# A nanobody against a bacterial MerR family regulator

The starting design is a nanobody (VHH) with no reliably modelled position on its target, a bacterial transcriptional regulator of the MerR family. Every structure and binding effect described here is computed, not measured.

Target sequence: MVQIPEDRKYFRIGEASRIVGVEPYVLRYWESEFSQIRPQRADSNQRTYQKQDLETLLEIKRLLYEEKMTIEGARLRFKGEKSEKPAFSEPILEEAKRELRHILEILG

Starting nanobody: QVQLVESGGGMVQPGGSLRLSCAASGFTLSKYSMSWVRRAPGKGPEWVSDIYSYLGTKWYADSVKGRFTISRDNAKNTLYLQMNSLKPEDTALYYCARKYGPNSRRYDHWGQGTQVTVSS

The two are predicted to dock like this:
Amino acid sequence: MVQIPEDRKYFRIGEASRIVGVEPYVLRYWESEFSQIRPQRADSNQRTYQKQDLETLLEIKRLLYEEKMTIEGARLRFKGEKSEKPAFSEPILEEAKRELRHILEILG
Amino acid sequence: QVQLVESGGGMVQPGGSLRLSCAASGFTLSKYSMSWVRRAPGKGPEWVSDIYSYLGTKWYADSVKGRFTISRDNAKNTLYLQMNSLKPEDTALYYCARKYGPNSRRYDHWGQGTQVTVSS
């Protein structure tokens, strides 16, 4: 289990590598493959990960290493592709999406 | 298969407290991001709180910040919502839900909900 100080919000790639448990080049590869990972850039030489990014990276590791998914399979999992239970709440309109942002939790 | 069962709801006076439980089966709770969502009478669903899978990073809606605490007990495979300083506006059917992925705005499994009623 990885421990992080409660007040720590930003992590450089070396720290992220240690927390996630993969080499830095693997993290960069996953960034190019998963659009959900959006590290902040102070400048071109400094990637900064937030806790949310680390949570996403750890989930990617589980999907690839523990569940043995391909990159494509893991991507589909993140897109929220059709599950066995439904998208009752999937209106197509942009206005519906804006309303749903306050309701991340729309019931199916 | 995957099952989520909420409990701990009930009637309480304003200012009171309740602790909701969500017993998970068919999957390991700590491997998934989980949410509490509520539906008040006459309103649509409202997101309440998230706990993210591995690091346990917690997020709250502004309306409940400082009053509600999400937590989990991995040994019991159970998610909790401690609700303090309850207000009549907190009256709702409360659901626990499993997020499809950590950044997903969709849920692939829901519980049946537990009713919380705050009234004098």

Numbering is sequential along each chain, with no antibody scheme. Each candidate makes substitutions in the running best nanobody, initially the starting design.

## The three CDR loops

Candidate 1. Binder Tyr32, Leu55 and Tyr100, one in each CDR, have no dependable contacts to begin with. What does Y32R + L55V + Y100V do?

Result: It is predicted to impair binding and is dropped. The nanobody still has no settled position, so contacts cannot explain the decline.

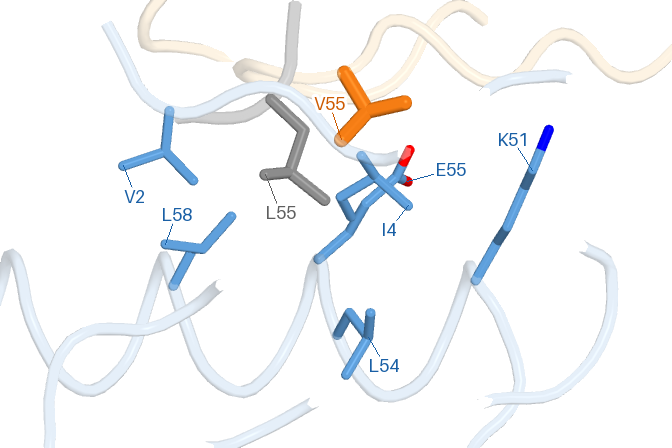
L55V near target Ile4, Glu55 and Leu58, with the old side chain gray, the new one orange and target residues blue. Only one of the repeated predictions is pictured each time, with dashes for its possible hydrogen bonds; the description keeps to bonds found in a majority of the models.

Candidate 2. Binder Tyr52 in CDR2 and Tyr100 and Gly101 in CDR3 likewise lack defined partners. How does Y52A + Y100V + G101T fare?

Result: The modelled interface improves, and this becomes the running best. A definite pose emerges: Ala52 rests against target Glu55, Val100 grazes target Glu59 and Arg77, and Thr101 meets target Arg77 and Phe78 while hydrogen bonding to Glu81. Removing bulky rings may let the loops approach, though no substitution can be credited alone.

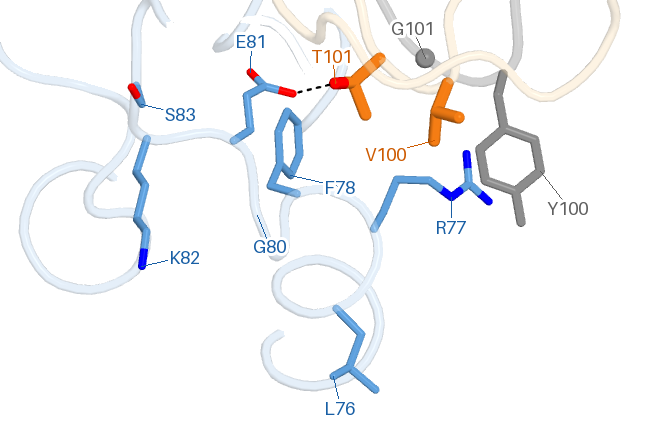
Y100V and G101T with target Arg77, Phe78 and Glu81.

Candidate 3. Binder Tyr32 has no steady partner, Ser53 brushes target Glu55, and Pro102 lies against target Glu55 and Glu59. What follows from Y32R + S53A + P102V?

Result: The set is predicted to strengthen binding and is carried forward. Ala53 still skims target Glu55, while Val102 contacts target Glu55 and Thr56 and bonds through its backbone to Glu59. Unlike proline, valine has a backbone NH to donate, which may help. Binder Gly56 and Thr57 gain backbone hydrogen bonds to target Glu55. Such gains apparently outweigh Arg32 lying against the like-charged target Arg62, and binder Tyr54 losing its bonds to target Glu59 and Arg62.

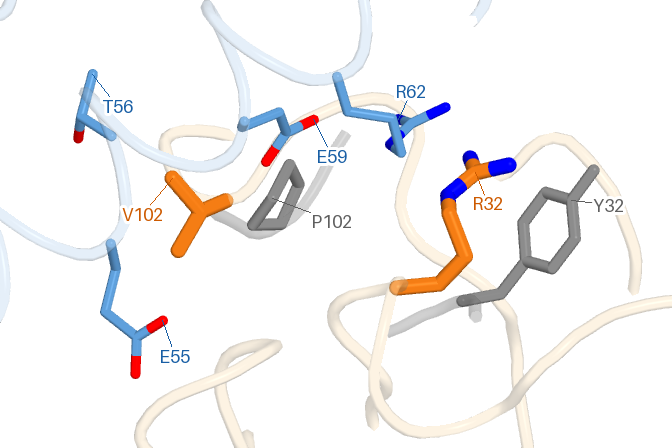
P102V and Y32R with target Glu55, Thr56, Glu59 and Arg62.

## CDR2 and the middle of CDR3

Candidate 4. Binder Tyr54 touches target Met1 and Leu58, Asn103 touches target Gln36 and hydrogen bonds to Thr56, and Ser104 meets target Glu81. What is the effect of Y54F + N103Y + S104H?

Result: The modelled interface deteriorates, so the running best stands. Phe54 adds contact with target Arg62 and a backbone bond to Glu55. Tyr103 reaches target Gln36, Phe78 and Lys82 but loses the Thr56 bond, and His104 touches target Phe78 and bonds to the Glu81 backbone. These mostly broader contacts do not clearly explain the decline.

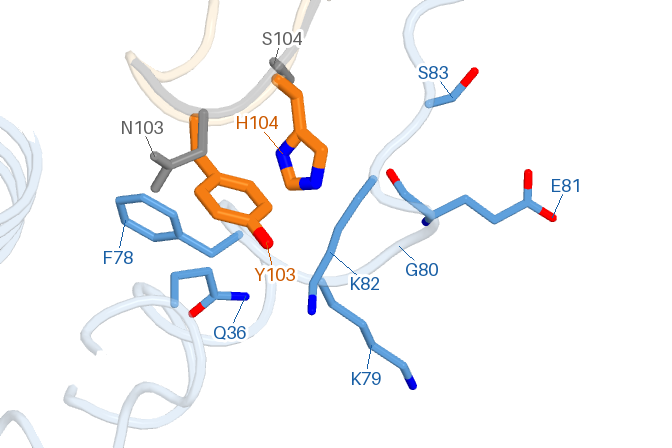
N103Y and S104H with target Gln36, Phe78, Glu81 and Lys82.

Candidate 5. Binder Leu55 nestles among target Ile4, Leu54, Glu55 and Leu58, its backbone hydrogen bonded to Glu55. What happens with L55V alone?

Result: It is predicted to weaken binding greatly and is discarded. The pose becomes uncertain. In this version of CDR2, the shorter valine may not reach far enough into the largely hydrophobic patch.

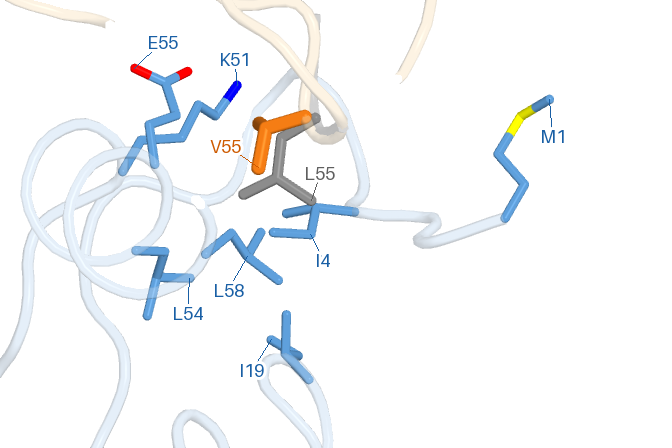
L55V with target Ile4, Leu54, Glu55 and Leu58.

Candidate 6. Binder Ser104 sits against target Glu81, in the loop following a helix. What does S104R do?

Result: Arginine is predicted to improve binding and joins the running best. It lies along target Phe78, Lys79 and Gly80, hydrogen bonds to the Lys79 backbone and forms a salt bridge with Glu84. Binder Arg105 and Arg106 also reach target Glu84, and binder Asn103 trades its bond with target Thr56 for one with the Phe78 backbone. Length and positive charge probably suit this loop's carbonyls and carboxylate.

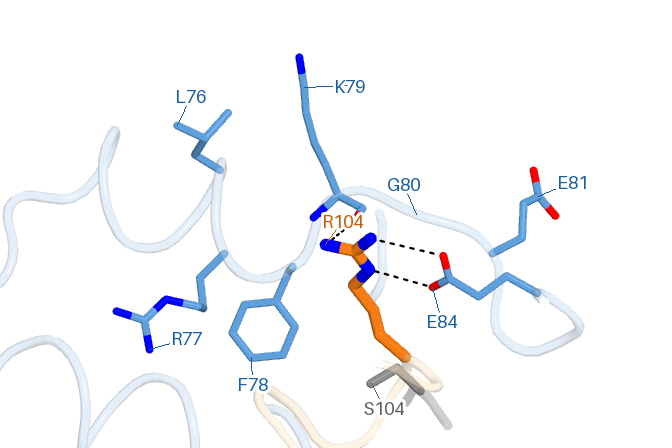
S104R with target Phe78, Lys79, Gly80 and Glu84.

Candidate 7. Binder Arg32 lies against target Arg62, Tyr54 against target Leu58, and Thr101 against target Arg77 and Phe78. How does R32Y + Y54I + T101G compare?

Result: The modelled interface deteriorates sharply, no dependable pose remains, and the set is dropped. Losing the ring at 54 or the side chain at 101 may cost more than any relief of charge repulsion returns.

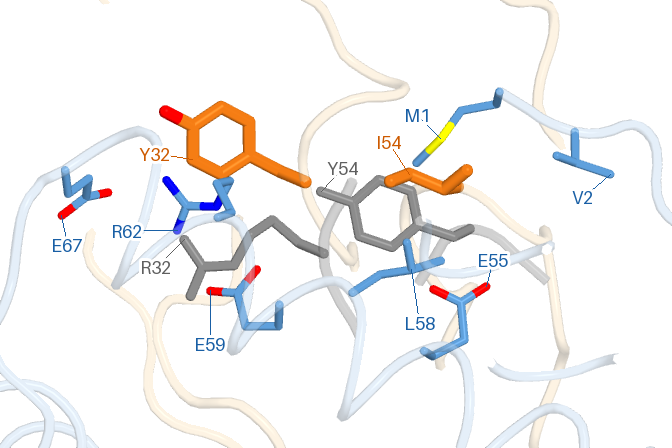
Y54I and R32Y with target Leu58, Glu59 and Arg62.

Candidate 8. With Arg104 in the binder, its Leu55 touches target Lys51 as well as Ile4, Leu54, Glu55 and Leu58. What does L55V do here?

Result: It is again predicted to impair binding severely, and leucine stays. Valine keeps target Ile4, Lys51 and Glu55 but misses Leu54 and Leu58. The backbone bonds from binder positions 55 and 56 to target Glu55 disappear, as does the salt bridge from binder Lys31 to target Glu66. In this setting, shortening the side chain seems to unseat the surrounding loop.

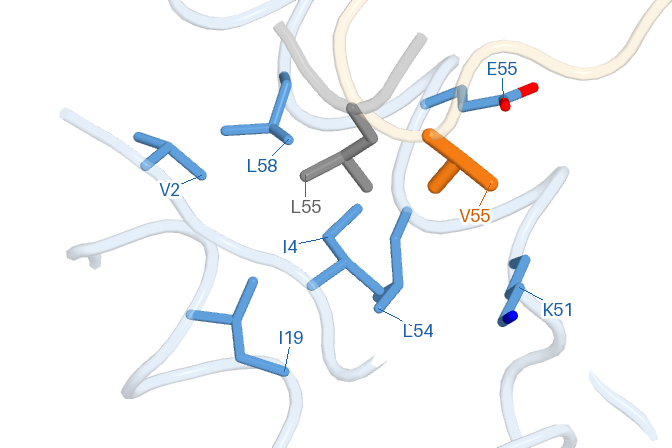
L55V with target Ile4, Lys51, Leu54 and Leu58.

## The loops across the target's helices

Candidate 9. Binder Ala52 touches target Glu55, and Asn103 bonds to the backbone of target Phe78 and Lys82. Binder Arg106 forms a salt bridge with target Glu84, bonds to the Lys85 backbone and touches Ala87. What comes of A52K + N103Y + R106M?

Result: The combination is predicted to weaken binding greatly and is set aside. Its placement is unreliable, perhaps because lysine crowds CDR2 or because CDR3 gives up polar bonds.

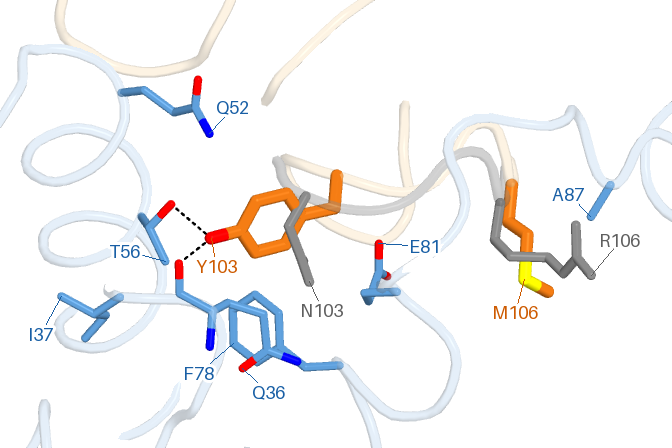
N103Y and R106M with target Gln36, Phe78 and Ala87.

Candidate 10. Binder Lys31 pairs with target Glu66 and bonds through its backbone to Arg62. Binder Val100 touches target Arg77, and Thr101 meets target Arg77 and Phe78. What about K31Y + V100W + T101G?

Result: The modelled interface deteriorates badly, leaving no settled pose, and the running best is unchanged. Lost charge at 31, added bulk at 100 and lost packing at 101 are all plausible causes.

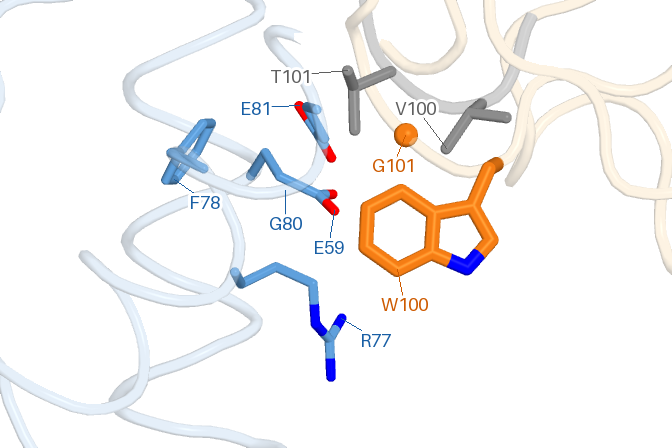
V100W and T101G with target Glu59, Arg77 and Phe78.

Candidate 11. Binder Leu29 has no steady partner, Tyr54 touches target Leu58, and Leu55 fills the patch around target Ile4, Leu54 and Leu58. How does L29F + Y54F + L55V fare?

Result: It is predicted to strengthen binding and becomes the running best. Phe29 makes no lasting target contact. Phe54 spreads over target Leu58, Glu59 and Arg62, with backbone bonds to Val2 and Glu55. Val55 touches target Ile4, Lys51 and Glu55, this time keeping its backbone bond to Glu55. Phe54 may compensate for valine's shorter reach, although an indirect effect of Phe29 cannot be excluded. A substitution that is costly alone can be acceptable with different neighbours.

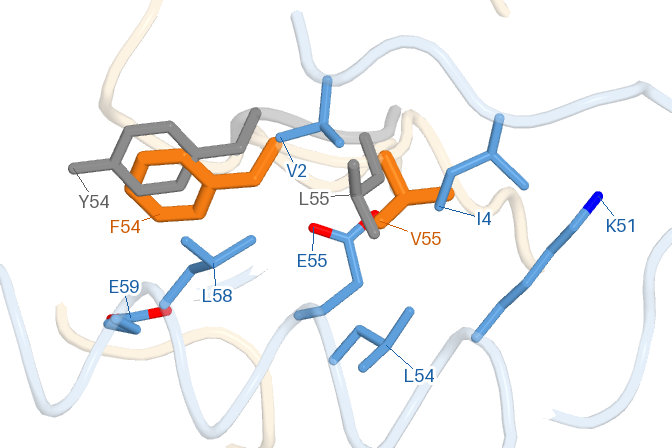
L55V and Y54F with target Val2, Ile4, Glu55 and Leu58.

Candidate 12. Binder Gly56 bonds through its backbone to target Glu55. Binder Thr101 touches target Glu59, Arg77 and Phe78 and bonds to the Arg77 backbone. Binder Tyr107 rests on target Pro86 and Phe88, pairing backbones with Ala87. What does G56S + T101V + Y107F do?

Result: These substitutions are predicted to impair binding heavily and are not kept. No trustworthy pose remains. Valine resembles threonine in shape but lacks its hydroxyl, which may matter, as may glycine's flexibility or the tyrosine hydroxyl.

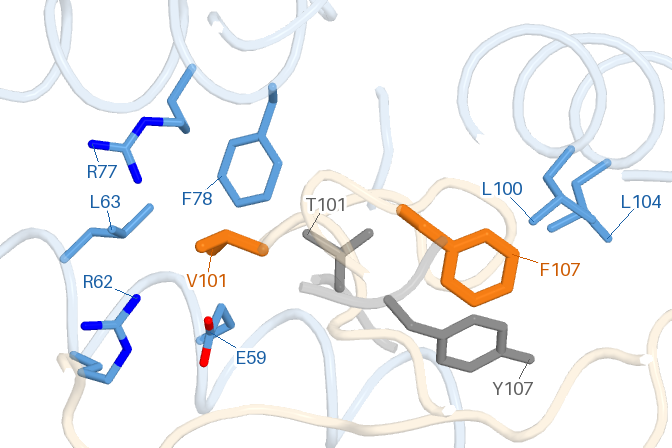
T101V and Y107F with target Glu59, Arg77 and Phe78.

## Around target Glu55 and Glu84

Candidate 13. Binder Val100 touches target Arg77, Asn103 bonds to the target Phe78 backbone, and Arg104 runs along the target loop to pair with Glu84. What follows from V100W + N103G + R104S?

Result: The modelled interface deteriorates steeply, and the candidate is dropped. Its position is undefined. Undoing the favorable S104R probably contributes, while the other substitutions cannot be judged separately.

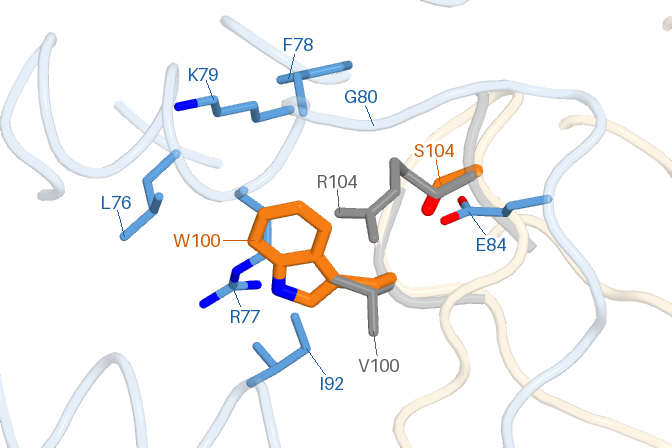
R104S and V100W laid onto the earlier pose, with target Arg77, Phe78 and Glu84.

Candidate 14. Binder Arg32 adjoins target Arg62, Ala52 touches target Glu55, and Val55 meets target Ile4, Lys51 and Glu55. What is the effect of R32Y + A52G + V55L?

Result: It is predicted to weaken binding greatly, so the running best holds. Leu55 regains target Leu54 and Leu58, but Tyr32 only grazes target Arg62 and Glu67, and Gly52 hardly reaches target Glu55. Looser packing at 32 and 52 may be responsible; removing the like-charge pairing does not rescue the set.

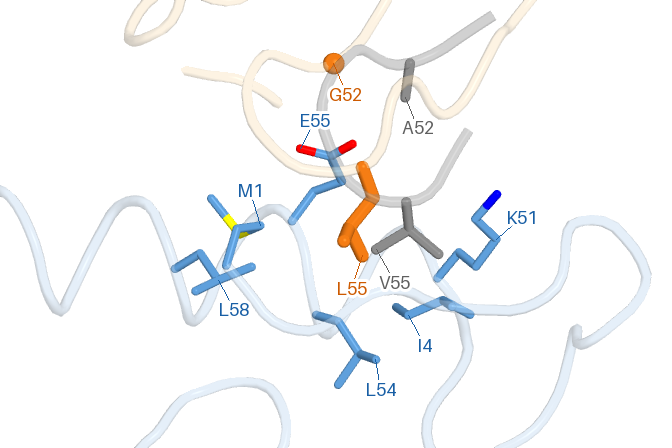
V55L and A52G with target Ile4, Leu54, Glu55 and Leu58.

Candidate 15. Binder Phe54 covers target Leu58, Glu59 and Arg62. Binder Thr57 bonds to target Glu55 through side chain and backbone, and Thr101 bonds to the target Arg77 backbone. How does F54W + T57I + T101N compare?

Result: The modelled interface deteriorates markedly, with no reliable placement, and nothing is carried forward. Isoleucine cannot reproduce threonine's side-chain hydrogen bond, and tryptophan or asparagine may fit poorly.

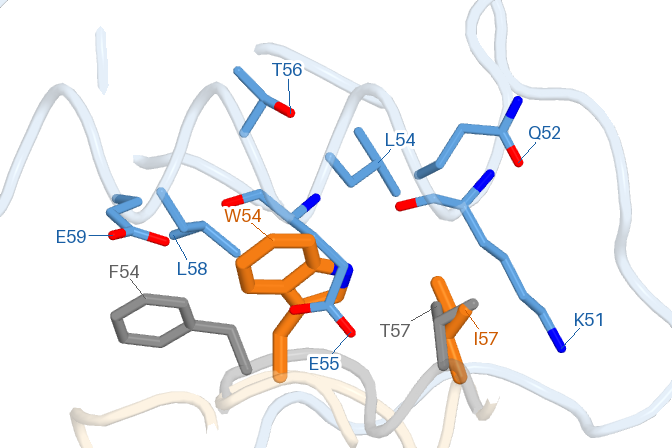
F54W and T57I laid onto the earlier pose, with target Glu55, Leu58 and Glu59.

Candidate 16. Binder Arg104 lies along target Phe78 to Gly80, bonding to the Lys79 backbone and pairing with Glu84. What does R104L do alone?

Result: Leucine is predicted to impair binding severely, so arginine stays. Contact with target Phe78 and Gly80 survives, but the hydrogen bond and salt bridge vanish. Binder Asn103 and Arg105 also lose bonds to target Phe78 and Glu84, respectively. Together with S104R, this suggests that the site needs a long side chain with a charged, hydrogen-donating tip.

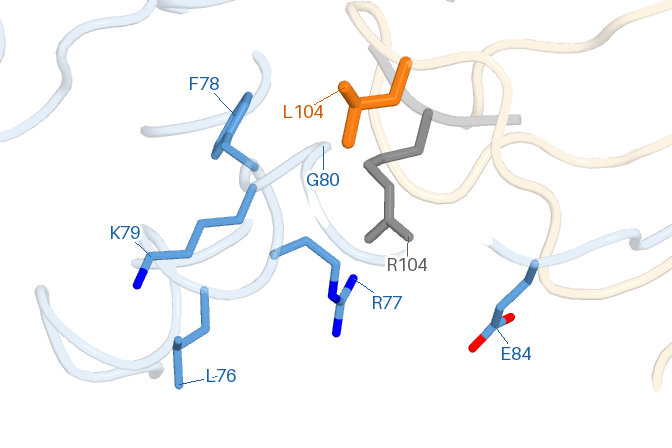
R104L with target Phe78, Lys79, Gly80 and Glu84.

## CDR1 beside target Arg62 and Glu66

Candidate 17. Binder Lys31 touches target Arg62 and pairs with Glu66, Ala52 meets target Glu55, and Phe54 covers target Leu58, Glu59 and Arg62. What comes of K31F + A52Y + F54I?

Result: The set is predicted to weaken binding drastically and is discarded. The pose is unresolved; likely costs include the missing charge at 31, crowding at 52 and loss of the flat ring at 54.

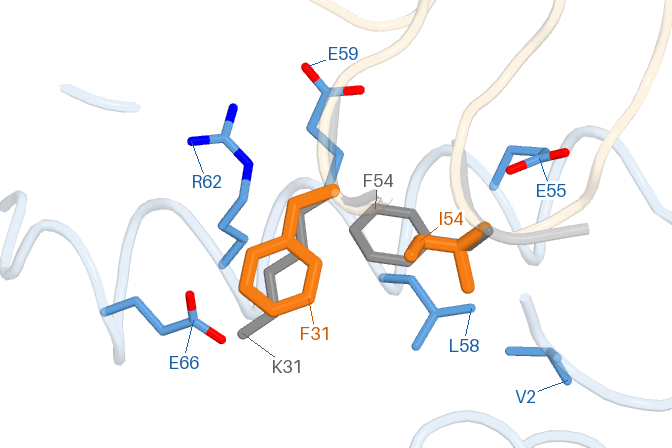
F54I and K31F laid onto the earlier pose, with target Leu58, Arg62 and Glu66.

Candidate 18. Binder Lys31 holds its salt bridge to target Glu66, Ala97 skims target Phe88, and Tyr107 lies on target Pro86 and Phe88. What does K31G + A97S + Y107G do?

Result: The modelled interface deteriorates greatly, and the substitutions are dropped. The nanobody shifts: Gly31 scarcely reaches target Arg62, and Ser97 and Gly107 have no steady partners. Stripping side chains from separate anchoring points probably loosens the whole arrangement.

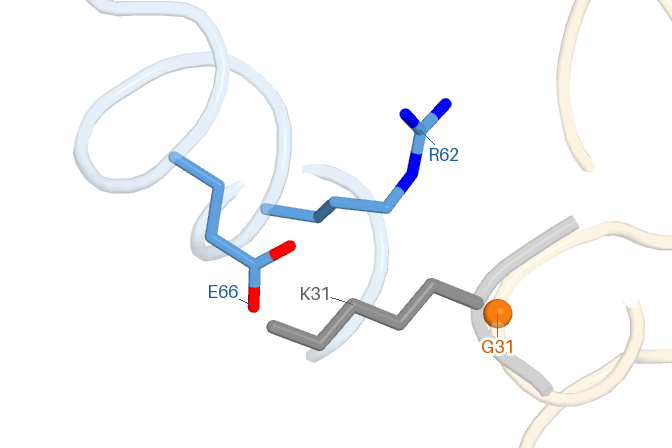
K31G with target Arg62 and Glu66.

## The whole interface

The overall best is candidate 11, predicted to bind far better than the starting design, with a confidently modelled interface. It carries L29F + Y32R + Y52A + S53A + Y54F + L55V + Y100V + G101T + P102V + S104R.

Final nanobody: QVQLVESGGGMVQPGGSLRLSCAASGFTFSKRSMSWVRRAPGKGPEWVSDIAAFVGTKWYADSVKGRFTISRDNAKNTLYLQMNSLKPEDTALYYCARKVTVNRRRYDHWGQGTQVTVSS

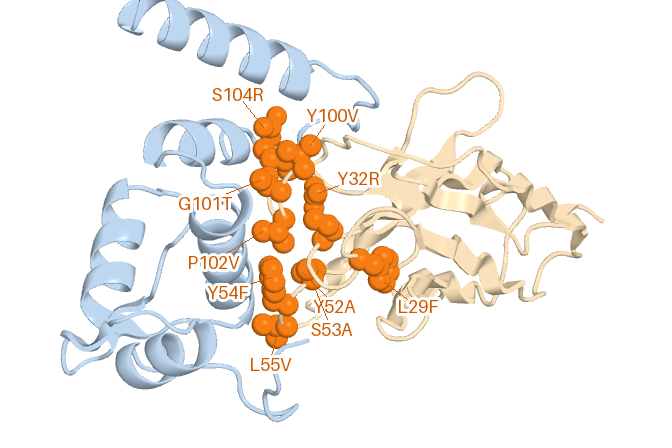
The final complex, with the target pale blue, the binder pale orange and side chains that differ from the start as orange spheres.

In CDR2, the predictions favor a loop that surrounds target Glu55 with backbone hydrogen bonds from binder positions 54 to 57, joined by the Thr57 hydroxyl. The preferred combination has a small alanine at 52, phenylalanine at 54 and an aliphatic residue at 55. Leucine is preferred there beside Tyr54, and valine succeeds only alongside Phe54 and Phe29.

In CDR3, the best-isolated preference is arginine at 104, reaching target Glu84 and the Lys79 backbone. Binder Thr101 and Asn103 offer compact polar side chains to the backbone of target Arg77 and Phe78, while binder Val102 offers its backbone to target Glu59. On the flanks, binder Lys31 supplies a positive charge for target Glu66, and binder Tyr107 joins framework Val37, Pro45 and Trp110 around the hydrophobic patch of target Pro86 and Phe88.

The predictions disfavor serine or leucine at binder position 104, and shortening Leu55 alone. Less certainly, because the substitutions come in groups, they also disfavor bulk at 52 or 100, loss of the charge at 31, and removal of the hydrogen-bonding side chains at 57, 101 and 103.